Tuning a helical minibinder against a MarR family regulator

The target is a MarR family winged helix-turn-helix transcriptional regulator from an unclassified Curtobacterium. Its binding site is mostly helical, with hydrophobic patches set among charged side chains, many of them arginines.

The target sequence is: MSEPTADDDRTRREDERIDEAIDVVAALTRVEAADAALRSRLRARLGVGGTDLVVLQFIARAEAVGRAVRVKDLTQHVGMTSAATSVILERLEARGHVLREVDPTDRRSKLICLSDTTKTAMQEAVGETQDALRVVLDELGPRDRKRLVGLLDRVVRALELGVPQG

The binder, 66 residues in three helices, starts as: GIDDLLEIALVLAREAGPESVEMVREIRERRRKGTSKSEKDDWLEVIFALSEGIQALLRRLRRAQA

The predicted pose of the binder on its target:
Amino acid sequence: MSEPTADDDRTRREDERIDEAIDVVAALTRVEAADAALRSRLRARLGVGGTDLVVLQFIARAEAVGRAVRVKDLTQHVGMTSAATSVILERLEARGHVLREVDPTDRRSKLICLSDTTKTAMQEAVGETQDALRVVLDELGPRDRKRLVGLLDRVVRALELGVPQG
Amino acid sequence: GIDDLLEIALVLAREAGPESVEMVREIRERRRKGTSKSEKDDWLEVIFALSEGIQALLRRLRRAQA
Repeated sequence: MSEPTADDDRTRREDERIDEAIDVVAALTRVEAADAALRSRLRARLGVGGTDLVVLQFIARAEAVGRAVRVKDLTQHVGMTSAATSVILERLEARGHVLREVDPTDRRSKLICLSDTTKTAMQEAVGETQDALRVVLDELGPRDRKRLVGLLDRVVRALELGVPQG
Repeated sequence: GIDDLLEIALVLAREAGPESVEMVREIRERRRKGTSKSEKDDWLEVIFALSEGIQALLRRLRRAQA
């Protein structure tokens, strides 16, 4: 006749944590698939490739916060050579997605801006995702939303602590 | 609402890098002060920040599994 021990309780709780972690990873993988679908719709709607979209998204984000964008900012963000970045920008400009304007603080450089047509197209495509996200968040309720943020924060922090220093 | 998504986006932006964190923080700060200029721009920032952060997080998770 044996009774449960503290080791049995610890092992049971460890198994439940592993199952929950597997469920979180599976959910994040499904979110990534949905994000890939969004990116695919954006590429198709704008008529651009994957690296083109990364550049356009960066410009759109910078404009949303009122930051000027220069070629050097794009080069740093995408981790490519200045020459490769310039090829992308020439293509995007030729297709009417970006405009170049004189930088008032440095006349030898140009500011990169989204065309109004491209910004509108991005806003419309995001509107579909916006509507879907609103429905999901309304279903979760305020407490579940806070819990989701906390859980994601803990996952992120755990990954940061486990990363080898390099 | 969008403010809840900003908190999620901020957590994920840490995976994407300090520049992404700065952009999300600027939108959150403007919304807290009531000085946001465009709801549409705020939604663009949030959704694009989520996209970038999710990609970065999943790359790290795949690496940790290897």

Every structure and binding effect described here comes from computation, and none has been measured in a lab. Each step makes one or more substitutions in the parent sequence, meaning the best design so far.

What does D41→L do to a third-helix aspartate that touches target A64, forms a salt bridge with K119 and hydrogen-bonds to Q123? It is expected to hurt. Leucine keeps only the A64 contact, so losing the two polar links is the likely cost.

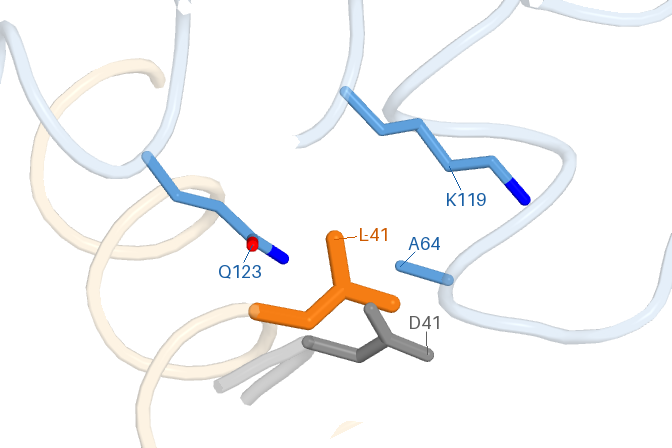
D41→L, with the old side chain in gray, the new one in orange, and target A64, K119 and Q123 in blue. Dashes in these pictures mark polar contacts in a single prediction; the text follows the consensus of the predictions, so the two can differ.

In the first helix, binder I8 rests against target L148, so how does I8→L fare? It is predicted to be neutral and is not kept. Leucine meets target V149 and L152 instead, apparently an even trade of hydrophobic contacts.

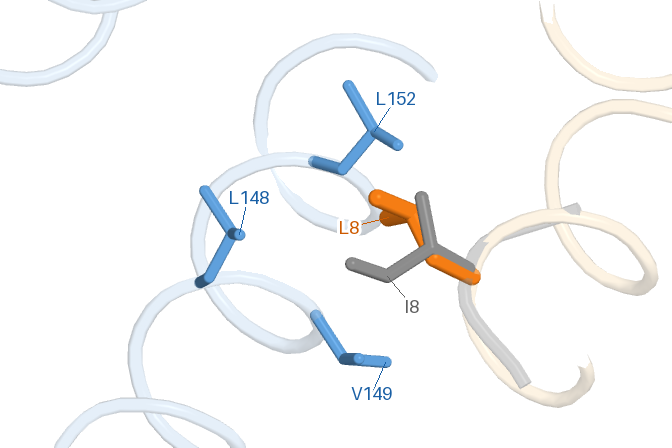
I8→L beside target L148, V149 and L152.

What about E7→D/E26→G, where binder E7 only grazes target V149, while E26, in the second helix, touches target V65 and pairs with R67? The variant is a poorer predicted binder. Aspartate stays peripheral, and glycine loses the salt bridge and most of the V65 contact. Glycine may also loosen the helix, though neither substitution is tested alone.

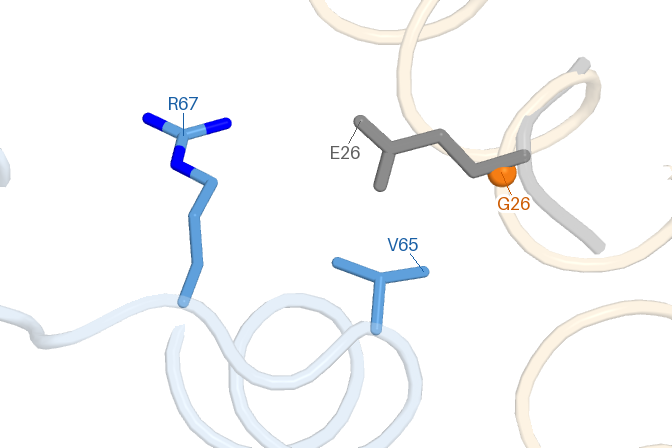
E26→G with target V65 and R67.

How does E26→L compare, replacing that same glutamate beside target V65 and R67? This one is expected to help, and it joins the parent sequence. Leucine gives up the salt bridge but stays against V65, suggesting that nonpolar packing matters more here than charge.

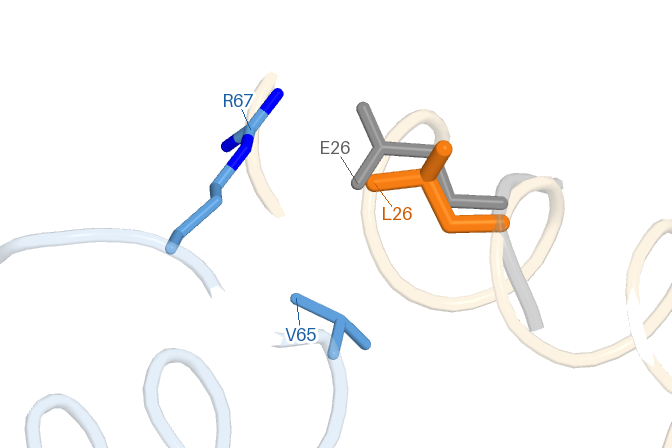
E26→L with target V65 and R67.

What happens when E52→D shortens a third-helix glutamate that pairs with target R61? The substitution is predicted to be deleterious. Aspartate forms salt bridges with both R39 and R61 of the target, so its contacts do not explain the result.

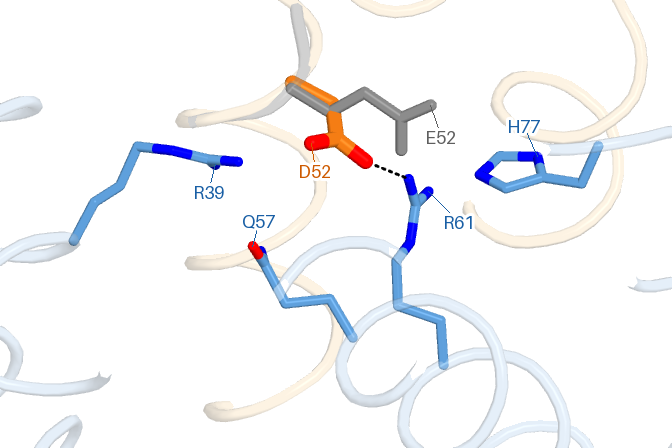
E52→D among target R39, Q57, R61 and H77.

Binder R30, in the second helix, lies against target V65 and hydrogen-bonds to its backbone. What comes of R30→F? It is expected to hurt badly. The binder can no longer be placed reliably on the target, perhaps because a rigid ring fits poorly where a flexible, polar chain sat.

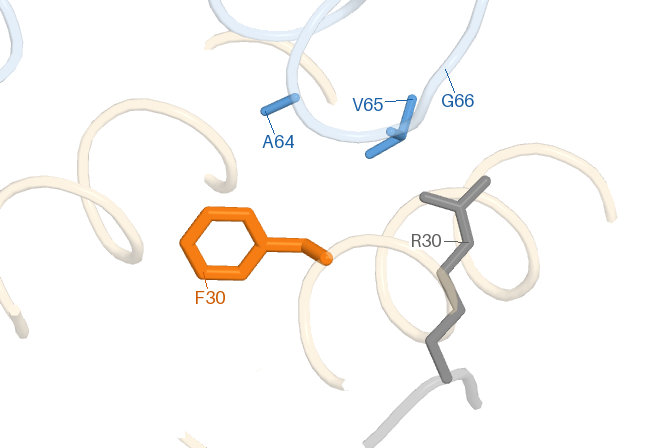
R30→F laid onto the parent's pose, near target A64, V65 and G66.

Does ring size matter in W43→F, where the third-helix tryptophan leans on target Q130? The variant is expected to be a weaker binder. Phenylalanine touches target V126, T129 and Q130, while binder I47 loses T129. The smaller ring may disturb nearby packing, but the contacts give no clear cause.

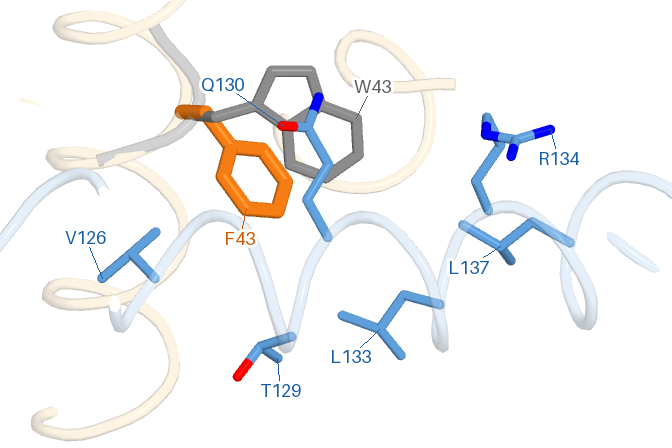
W43→F near target V126, T129, Q130 and R134.

What follows from E15→V/V24→Q, given that binder E15 touches target V156 near the like-charged E160, and binder V24 just brushes target R61? The result is a far poorer predicted binder. The new valine keeps V156, the glutamine finds no lasting partner, and binder M23 loses target A62 and V65. The second helix may have shifted, though this step cannot assign the blame.

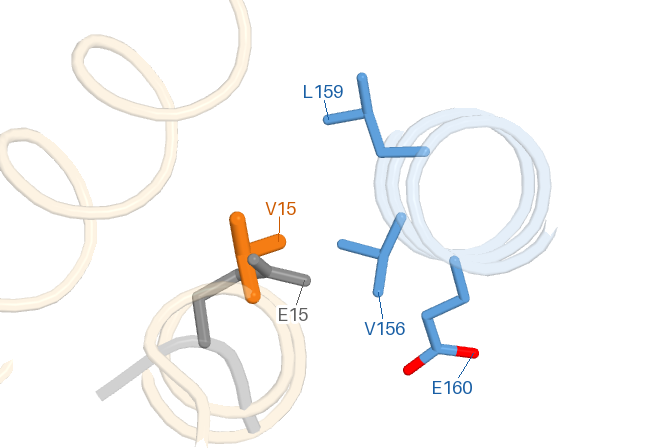
E15→V with target V156, L159 and E160.

How does L5→M/R30→Y fare, changing both the leucine on target L133 and L137 and the arginine on target V65? It is predicted to be strongly deleterious, and no dependable bound arrangement emerges. The resemblance to R30→F casts suspicion on the aromatic ring, but methionine could contribute too.

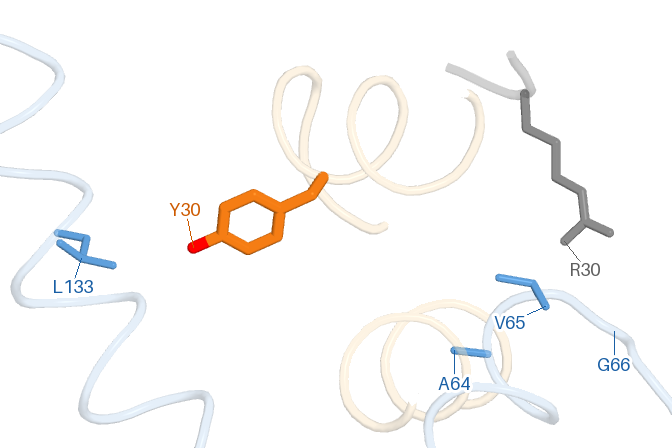
R30→Y laid onto the parent's pose, near target A64, V65 and G66.

Binder E19, in the second helix, sits against target F58, so what does E19→F bring? A much weaker binder is expected. The modelled complex is too uncertain to read contacts from. One possibility is that an acid suits this spot, with target R61, R67 and H77 nearby, better than a bulky ring does.

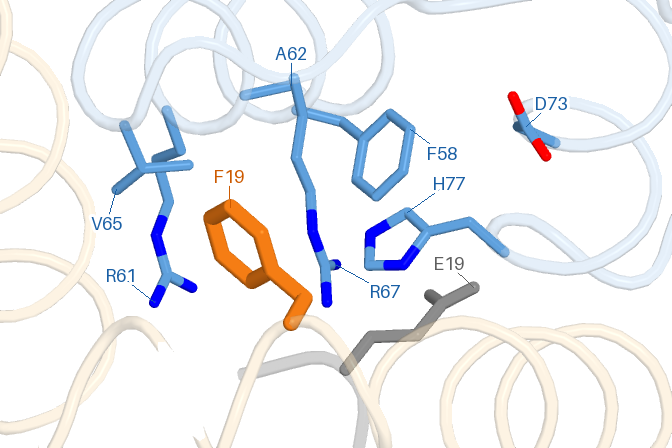
E19→F laid onto the parent's pose, near target F58, R61, R67 and H77.

What of the same exchange in the third helix, E45→F, where glutamate touches target V65 and forms a salt bridge with R61? It is predicted to be beneficial and is carried forward alongside E26→L. The ring lies against target R61, A64 and V65. Covering this largely nonpolar patch probably outweighs losing the salt bridge and the hydrogen bonds from binder S20 and R30.

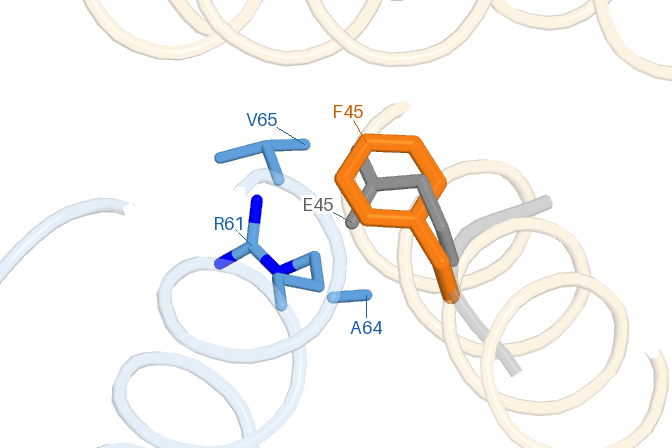
E45→F with target R61, A64 and V65.

Does branching matter in L5→I, at the first-helix leucine that touches target L133 and L137? The change is expected to hurt a great deal. Isoleucine holds L137 but loses L133, suggesting that a side chain branched closer to the backbone cannot span both.

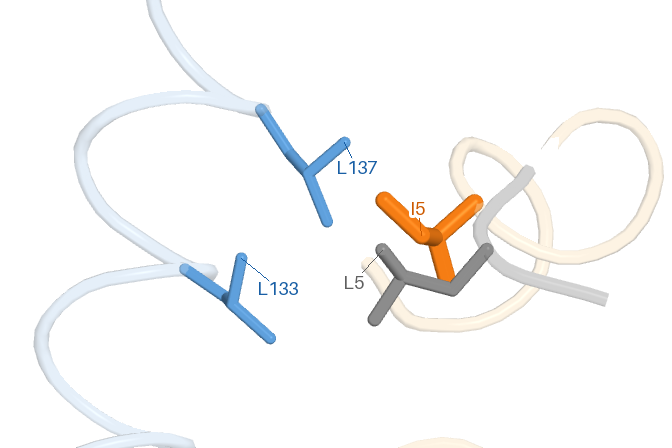
L5→I beside target L133 and L137.

What if D41→Y replaces the aspartate linked to target K119 and Q123? This gives a much poorer predicted binder. Tyrosine touches both residues but makes neither the salt bridge nor the hydrogen bond. Together with D41→L, this points to a need for a small, charged partner.

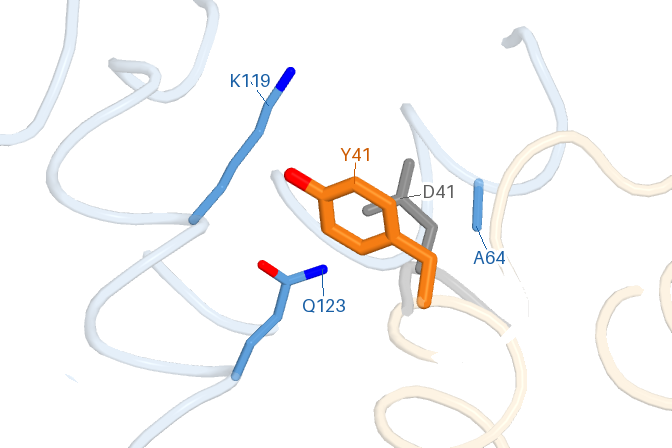
D41→Y with target A64, K119 and Q123.

Where does E15→N/I47→H lead, with binder E15 on target V156, and binder I47 on target V126, T129 and Q130? Predicted binding is about unchanged, and the parent sequence stands. Asparagine keeps V156, while histidine retains only V126. Relief of repulsion from target E160 might offset the lost packing, or both changes may matter little.

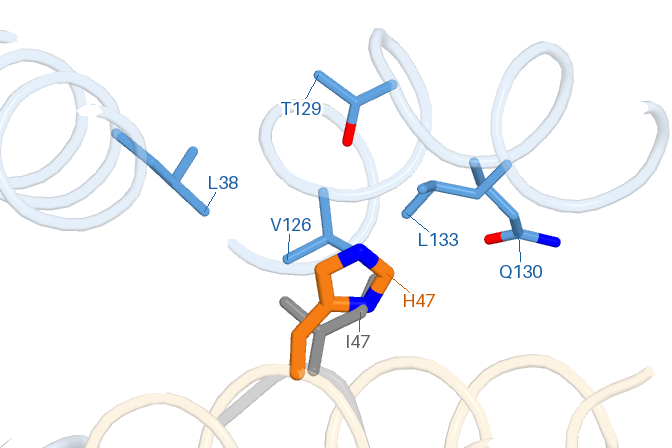
I47→H among target L38, V126, T129, Q130 and L133.

And E15→L/L58→A, which alters that glutamate near target V156 and E160 and trims a third-helix leucine resting on target E32? The variant is expected to be a stronger binder and becomes the parent sequence. The new leucine reaches target V156 and L159, and alanine still meets E32. Trading repulsion for hydrophobic contact is a plausible reason, but the credit belongs to the pair.

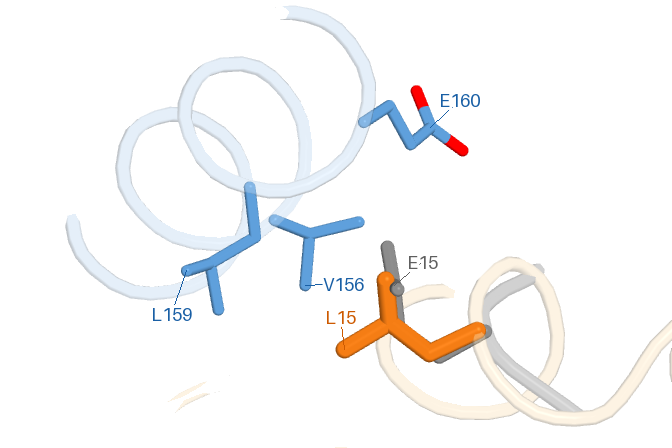
E15→L with target V156, L159 and E160.

With binder L15 now on target V156 and L159, what does L15→V change? It is predicted to be neutral, so leucine stays. Valine touches only V156, which suggests that the L159 contact is dispensable. It also hints that V24→Q drove the earlier loss with E15→V, although the surrounding sequence differs.

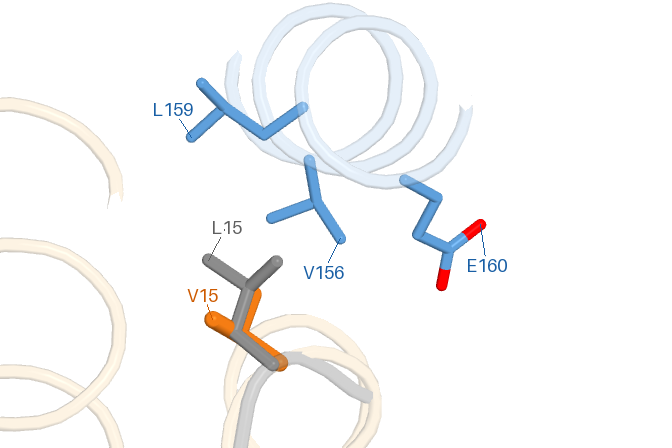
L15→V with target V156, L159 and E160.

How about R60→K, at a third-helix arginine lying against target L159? It is expected neither to help nor to hurt, and arginine is retained. Lysine makes the same contact, probably because both offer a long hydrocarbon stem.

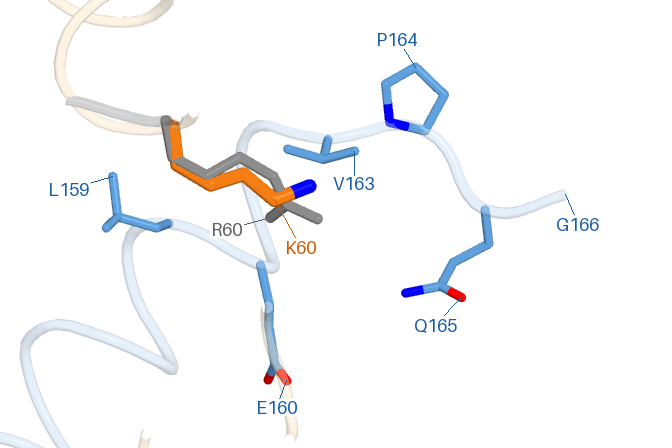
R60→K near target L159, E160 and V163.

The best design overall carries E15→L/E26→L/E45→F/L58→A and is a far better predicted binder than the start, with a confidently modelled interface.

Its sequence is: GIDDLLEIALVLARLAGPESVEMVRLIRERRRKGTSKSEKDDWLFVIFALSEGIQALARRLRRAQA

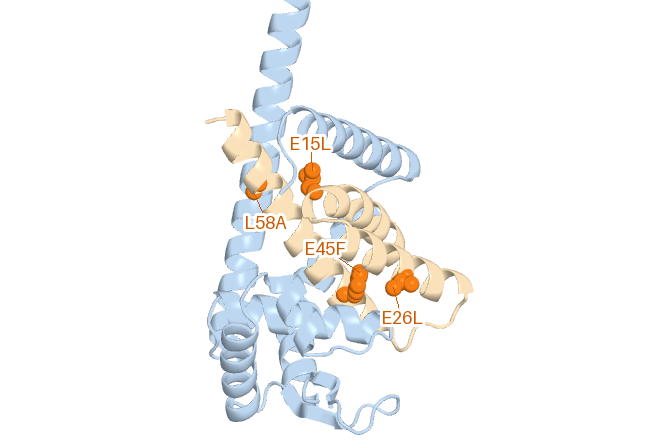
The whole final complex, with the target in pale blue, the binder in pale orange and the side chains that differ from the start as orange spheres.

For this target, the predictions favor hydrophobic side chains around target V65: leucine at binder position 26 and phenylalanine at 45. On the first helix they favor leucine at 5, spanning target L133 and L137, and leucine or valine at 15, facing target V156, in designs that also have alanine at 58. Binder M23, L44 and F48 supply further packing in the model, though no step varies them.

The predictions also favor keeping several polar binder residues: D41 for target K119 and Q123, E52 for target R61, E19 beside target F58 and H77, and R30 against target V65. Tryptophan is preferred to phenylalanine at binder position 43, while 8 and 60 tolerate the conservative swaps tried. The changes to avoid, on these predictions, are aromatic rings at 19, 30 and 41, leucine at 41, isoleucine at 5 and a shorter acid at 52, and, less certainly, glycine at 26 and glutamine at 24.